# Shaping a minibinder against a TetR-type protein

The target is an HTH TetR-type domain-containing protein from Actinomycetes. The binding site is mostly helical, with aromatic and aliphatic side chains interspersed with polar and charged ones.

Target sequence: MAGRRTDTRDKIRSVALDLFSTHGYDQTSIRQIAEQLGITKAAIYYHFSAKEDIVVSLSDDLRTGVDDILSWAAGQPPGKRTGREILRRYGAVLHGTGRAMTRFMNENYAAFNRLGIGTDLRYQFRAVADAMTAPDHDPLAVFHARQALLTMSWSVAMMGDLPLTDEQCNETALTIALGIYNRS

Starting binder, 67 residues: SPRAAVRLLRALKSPLALAFWVFFFFHDDDEDEDDVDEAYDSFDRIHKFLKRALRRAQRAYRRERAQ

Predicted starting complex, target first:
Amino acid sequence: MAGRRTDTRDKIRSVALDLFSTHGYDQTSIRQIAEQLGITKAAIYYHFSAKEDIVVSLSDDLRTGVDDILSWAAGQPPGKRTGREILRRYGAVLHGTGRAMTRFMNENYAAFNRLGIGTDLRYQFRAVADAMTAPDHDPLAVFHARQALLTMSWSVAMMGDLPLTDEQCNETALTIALGIYNRS
Amino acid sequence: SPRAAVRLLRALKSPLALAFWVFFFFHDDDEDEDDVDEAYDSFDRIHKFLKRALRRAQRAYRRERAQ
Repeated sequence: MAGRRTDTRDKIRSVALDLFSTHGYDQTSIRQIAEQLGITKAAIYYHFSAKEDIVVSLSDDLRTGVDDILSWAAGQPPGKRTGREILRRYGAVLHGTGRAMTRFMNENYAAFNRLGIGTDLRYQFRAVADAMTAPDHDPLAVFHARQALLTMSWSVAMMGDLPLTDEQCNETALTIALGIYNRS
Repeated sequence: SPRAAVRLLRALKSPLALAFWVFFFFHDDDEDEDDVDEAYDSFDRIHKFLKRALRRAQRAYRRERAQ
């Protein structure tokens, strides 16, 4: 049954992310992840050949979410209505299937760069801005679209001392991002 | 005070994350790989410093409350 293997795999990813965020990627070992889960290192290695592959799997979820936005956008008329819906879908990805990777990116800058996954993600995220500014890709419009997107990505890191839920953070960030984008 | 230090250190993580996202979205495609590596290393050094300082401030705050 695929469901039982999927459950263990998801638990490994969740615990690994928590440790990467609190202890740092370089300071987290497969042994520590196994200990926190109460399983063997062999059980982790069944799902992930290396620590890097855990992060690659988080990255794949984010990439898939962004690819879904781009595929949807390709079937839409260009314009501000499409761009505003792109922003809404972008927020849903950052707070859904892409949340784990977005949190990793906000906490593990050098590790993110060394893992070699950043170039592909960067091109994808900039492709979202390009989809929001099609067909002309006016440089000022691209600037505003990128600022709107980065505001939403940055908001995932903004939990600090503000008493906001994830949903409230997304809604507030979306309001700000729409304000930026609508000016373009 | 330890409480004020905790609030300040938490607040400083937000501008760091913003600087990362600005760099991520806006650095030139032909940027020297060594310069890109140095930028990410710099973000990481600042992040680690803030985390260590925050842990110290949180411990001091907890000790103050325990009295």

The binder has two helices joined by a loop. Helix 1 lies against target residues including M105, F112, L150 and W154, the loop meets target R122 and R126, and helix 2 follows the target from E107 to N113.

All structures here are models, and all binding outcomes are predicted from them rather than measured. Each design makes one or more replacements in the incumbent, the best binder so far, and is compared with it.

## Helix 1 and the target's hydrophobic surface

What does A17R+F25L+Y61D do to the starting binder?

Result: Predicted binding is stronger, and this design becomes the incumbent. Where alanine only grazed the target, binder R17 rests against target N106 and forms a salt bridge with E107. The smaller L25 keeps target F125 but gives up R146, L149 and L150, and its backbone hydrogen bond moves from target R146 to R126. Binder position 61 makes no steady contact before or after. Because the replacements arrive together, none can take the credit alone.

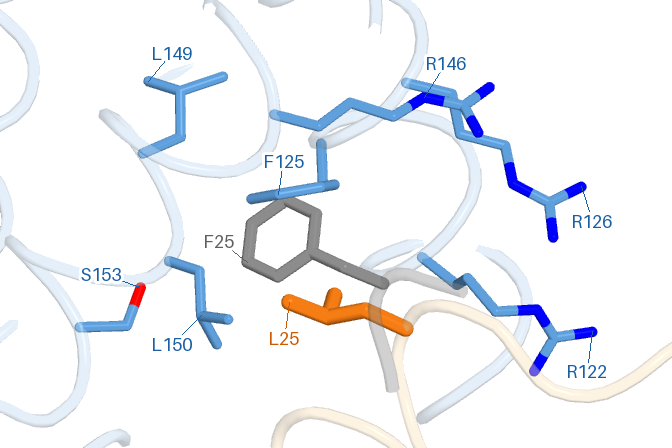
F25L near target F125, R126, R146 and L150, with the old side chain in gray, the new one in orange and target residues in blue. In every panel, a dashed line is a polar contact in that particular model; some don't hold up in repeat predictions, and the text doesn't count them.

## Around target N106 to N113

How does helix 2 respond to Y40K?

Result: The calculation strongly disfavors it. The binder's tyrosine lies against target Y109 and N113, whereas the lysine version cannot be placed reliably on the target. A flexible, charged chain is probably a poor substitute for a broad ring here.

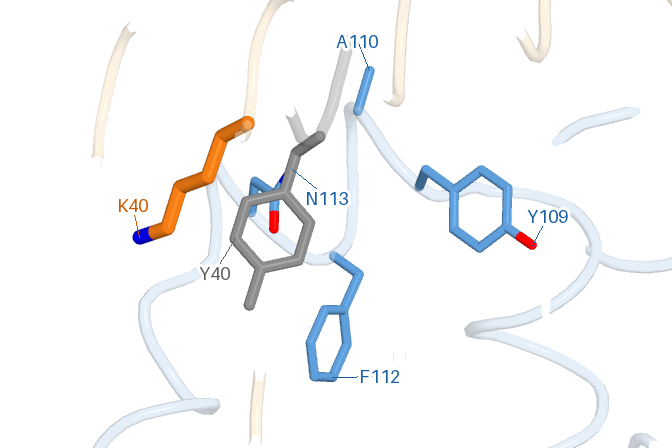
Y40K with target Y109, A110, F112 and N113.

What happens when R17Q removes a charge from helix 1?

Result: Predicted affinity is essentially unchanged, and the incumbent keeps arginine. Glutamine loses the contact with target N106 and the salt bridge to E107, settling against A157 instead. That salt bridge therefore appears dispensable, at least when another long side chain takes the position.

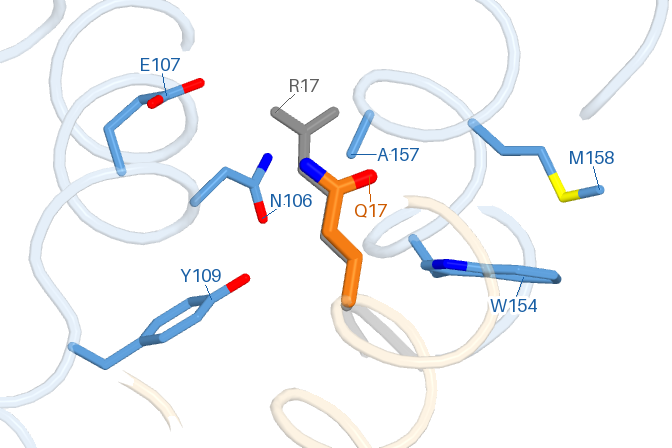
R17Q with target N106, E107 and A157.

Does lengthening an acid on helix 2, D37E, matter?

Result: The calculation has no real preference, so D37 stays. Aspartate hydrogen-bonds to target N113, which glutamate only brushes, while binder V22 gains contact with target L150. The hydrogen bond may contribute little, or the new contact may offset its loss.

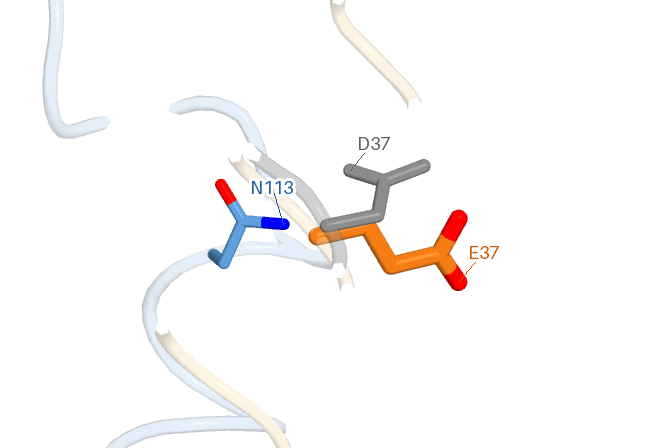
D37E beside target N113.

## The patch around target Y109 and F112

What follows when F24V trades a ring for a small branched side chain?

Result: Predicted affinity falls. On helix 1, F24 reaches target M105, F112, G118, L121 and R122. Valine retains packing only with F112 and G118, although its backbone hydrogen-bonds to R122. Helix 2 also loses contacts with target Y109 and A110. The ring seems to fill a space that valine cannot.

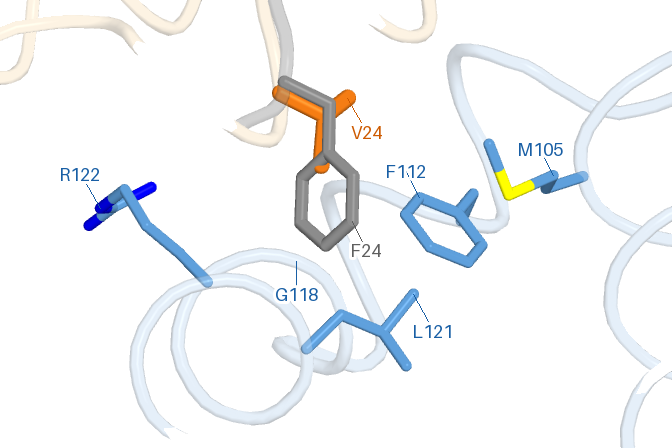
F24V among target M105, F112, G118, L121 and R122.

How about reversing a charge on helix 2 with D44R?

Result: This replacement is predicted to destabilize the complex. Binder D44 hydrogen-bonds to the backbone of target Y109 and A110. Arginine still touches A110 but loses those bonds, and binder H47 loses its bond to the backbone of target E107. A likely reason is that a carboxylate can accept hydrogen bonds from backbone NH groups, while an arginine side chain cannot.

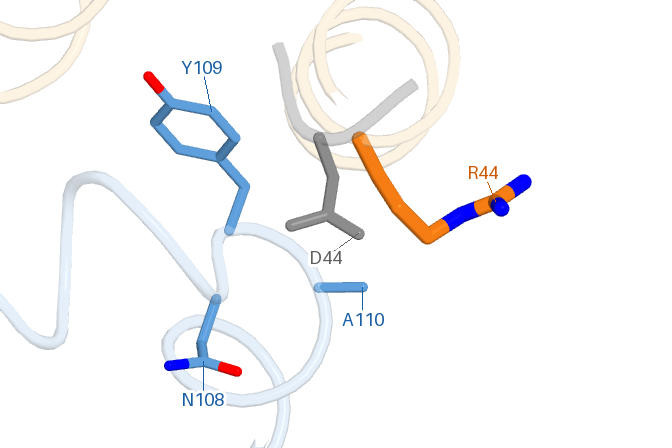
D44R with target N108, Y109 and A110.

What comes of exchanging rings in F20W+Y40F+H47F?

Result: Predicted binding holds level, and the incumbent stays. Binder W20 meets target M105, Y109 and F112, just as phenylalanine did. F40 keeps target Y109 and N113 and adds F112. F47 still lies against target E107 and Y109, without histidine's hydrogen bonds. These positions seem to tolerate different rings, though gains and losses could be cancelling.

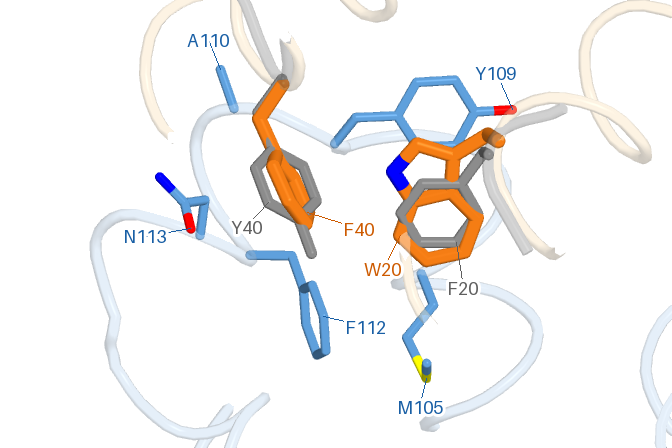
Y40F and F20W with target M105, Y109, F112 and N113.

Where does R17N+D29M+D44Q, which removes charges from both helices and the loop, lead?

Result: The design is expected to be a weaker binder. N17 gives up the salt bridge to target E107 and hydrogen-bonds to Y109. In the loop, M29 touches target R122 but cannot reproduce aspartate's salt bridges with R122 and R126. Q44 preserves the bonds to the backbone of target Y109 and A110. Since R17Q was tolerated, the loop's lost charge pairing is a plausible cause, but it is not isolated here.

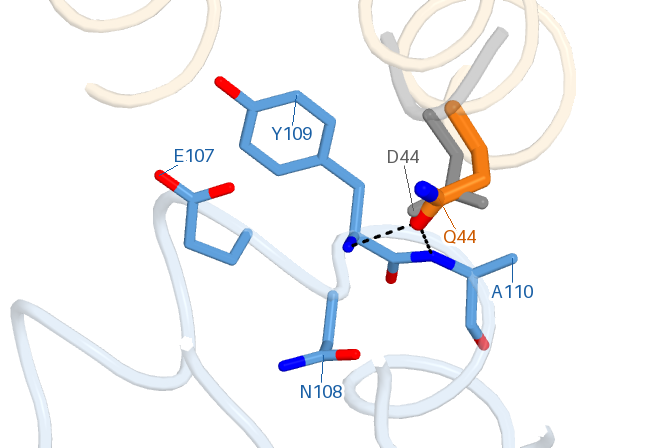
D44Q with target E107, N108, Y109 and A110.

How does L18V+F24N+K48P fare?

Result: Predicted binding is much weaker. No dependable arrangement of the complex emerges, so the new contacts are unknown. In the incumbent, L18 leans on target W154, F24 occupies the patch around target F112, and K48 only skims target Q27. Shrinking the leucine, putting a polar amide in a greasy patch and inserting proline into helix 2 could each contribute.

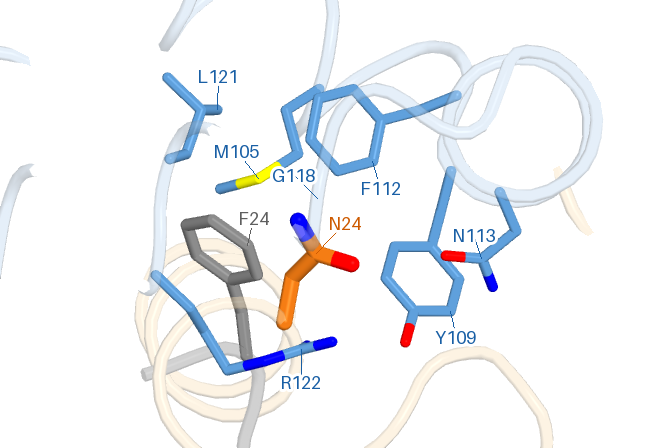
F24N with target M105, F112, L121 and R122.

## Helix 1 near target L150 and W154

What does a proline within helix 1, V22P, do?

Result: It is predicted to stabilize the complex and joins the incumbent. Valine hardly reached target L150, but proline sits against both L150 and W154. Binder L18 also gains target M158 and binder L25 gains target L150, although binder Y40 loses target Y109. Proline often disrupts helices, yet here its compact, nonpolar ring appears to suit the surface.

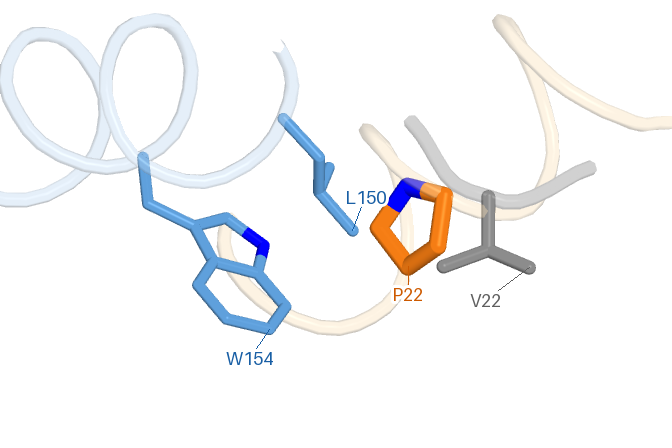
V22P with target L150 and W154.

What is the effect of shortening a side chain with R17S?

Result: Predicted affinity falls sharply. In the incumbent, R17 stretches along target N106 and A157 and pairs with E107; with serine, the binder's placement is uncertain. Glutamine was tolerated in the previous incumbent, which suggests that reach matters more than charge at this position.

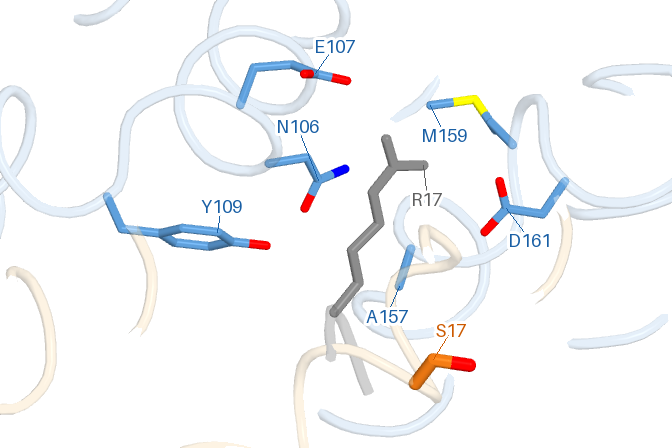
R17S, laid onto the earlier design's pose, with target N106, E107 and A157.

And P15L, near the start of helix 1?

Result: The calculation favors it, and L15 is carried forward. Neither proline nor leucine makes a lasting contact with the target, so the contacts do not explain the gain. Leucine might help the binder's own helix form.

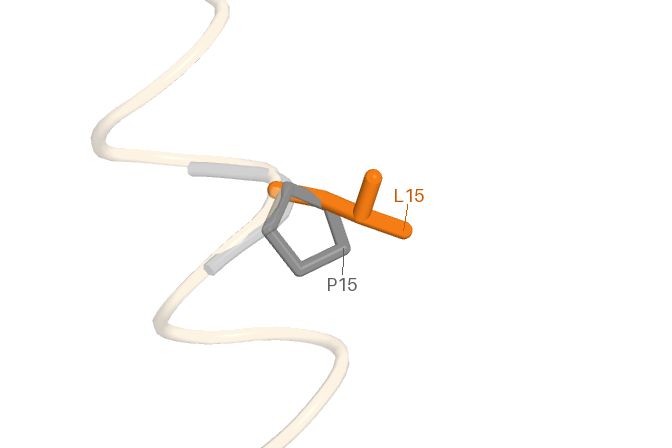
P15L, with no target residue close enough to be drawn.

## Hydrophobic patches and the polar rim

How does F24V behave now that the binder carries L15 and P22?

Result: It is predicted to destabilize the complex severely. Valine keeps target M105 and F112 and makes a backbone hydrogen bond to R122, but loses the ring's packing with G118, L121 and R122. New contacts from binder F20 to target M105 and from binder L25 to target L121 apparently cannot compensate. Both backgrounds point to a need for hydrophobic bulk here.

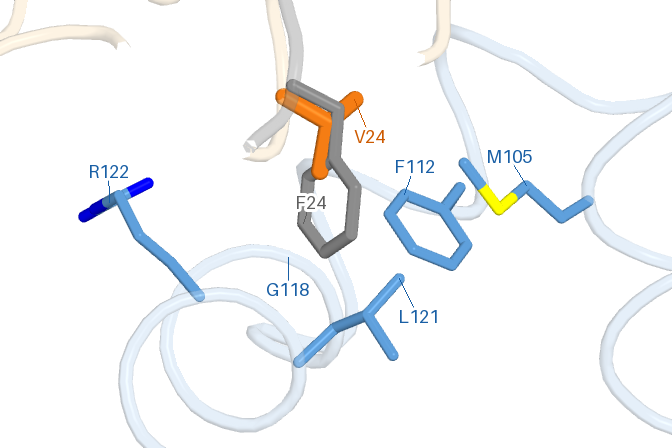
F24V with target M105, F112, G118, L121 and R122.

Does the choice of positive side chain in K51R make a difference?

Result: Expected binding is about the same, so lysine remains. On helix 2, K51 hydrogen-bonds to the backbone of target S21 and T22 and pairs with E107. Arginine makes only glancing contact with target S21 to G24, but binder R55 picks up a bond to the backbone of target T22, perhaps making up the difference.

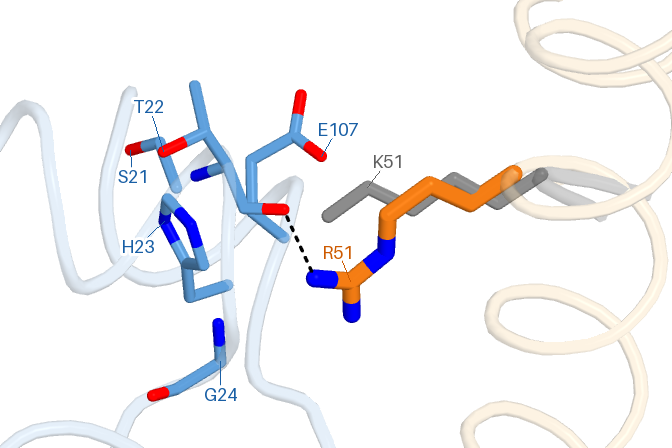
K51R with target S21, T22, H23, G24 and E107.

What happens when P22K puts a charge on helix 1?

Result: Predicted binding is weaker, and proline stays. Lysine keeps target L150 but loses W154. Binder L18 also loses its backbone hydrogen bond to target W154, and binder F26 parts from target F125. A long, charged chain probably fits this nonpolar spot less well than proline's ring.

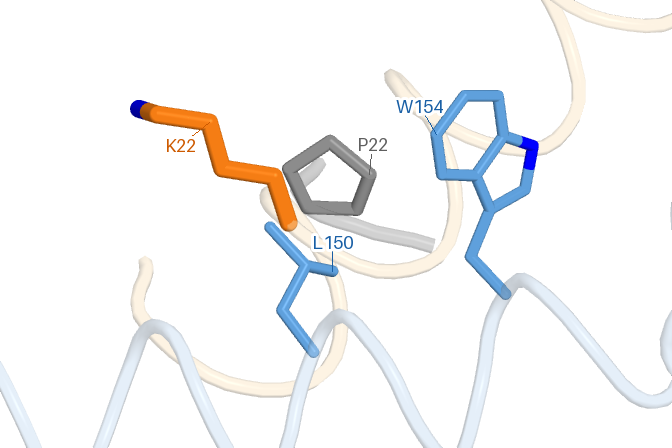
P22K with target L150 and W154.

## What this target wants from a binder

The best design overall is P15L+A17R+V22P+F25L+Y61D. It is expected to be a much stronger binder than the starting design, and its interface is modeled with confidence.

Final sequence: SPRAAVRLLRALKSLLRLAFWPFFLFHDDDEDEDDVDEAYDSFDRIHKFLKRALRRAQRADRRERAQ

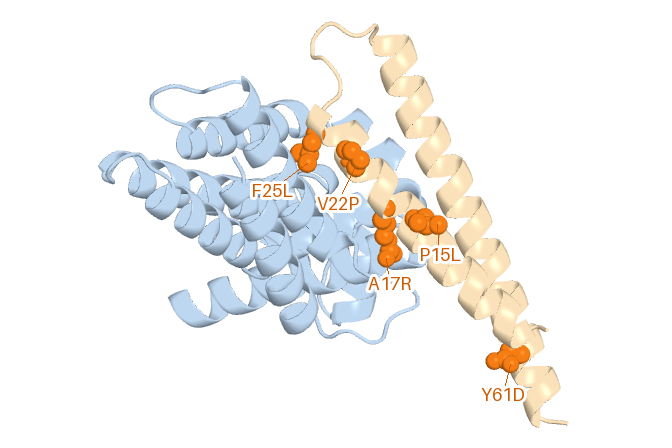
The whole final complex, with the target in pale blue, the binder in pale orange and side chains that differ from the start as orange spheres.

The predictions favor a hydrophobic face on binder helix 1, with a large ring at 24 for the patch around target F112 and a compact proline at 22 against target L150 and W154. Binder W21 and F26 also sit in the modeled interface, but neither is varied. Position 17 does best with a long polar side chain, and leucine is preferred to proline at 15.

On binder helix 2, the calculation favors an aromatic residue at 40 and a hydrogen-bond acceptor at 44 for the backbone of target Y109 and A110. An acid at loop position 29, facing target R122 and R126, looks useful on less direct evidence. Conservative replacements at binder positions 37 and 51 make little predicted difference.

The binder changes that the predictions argue against are shrinking F24, cutting position 17 down to serine, and placing a positive charge at 22, 40 or 44.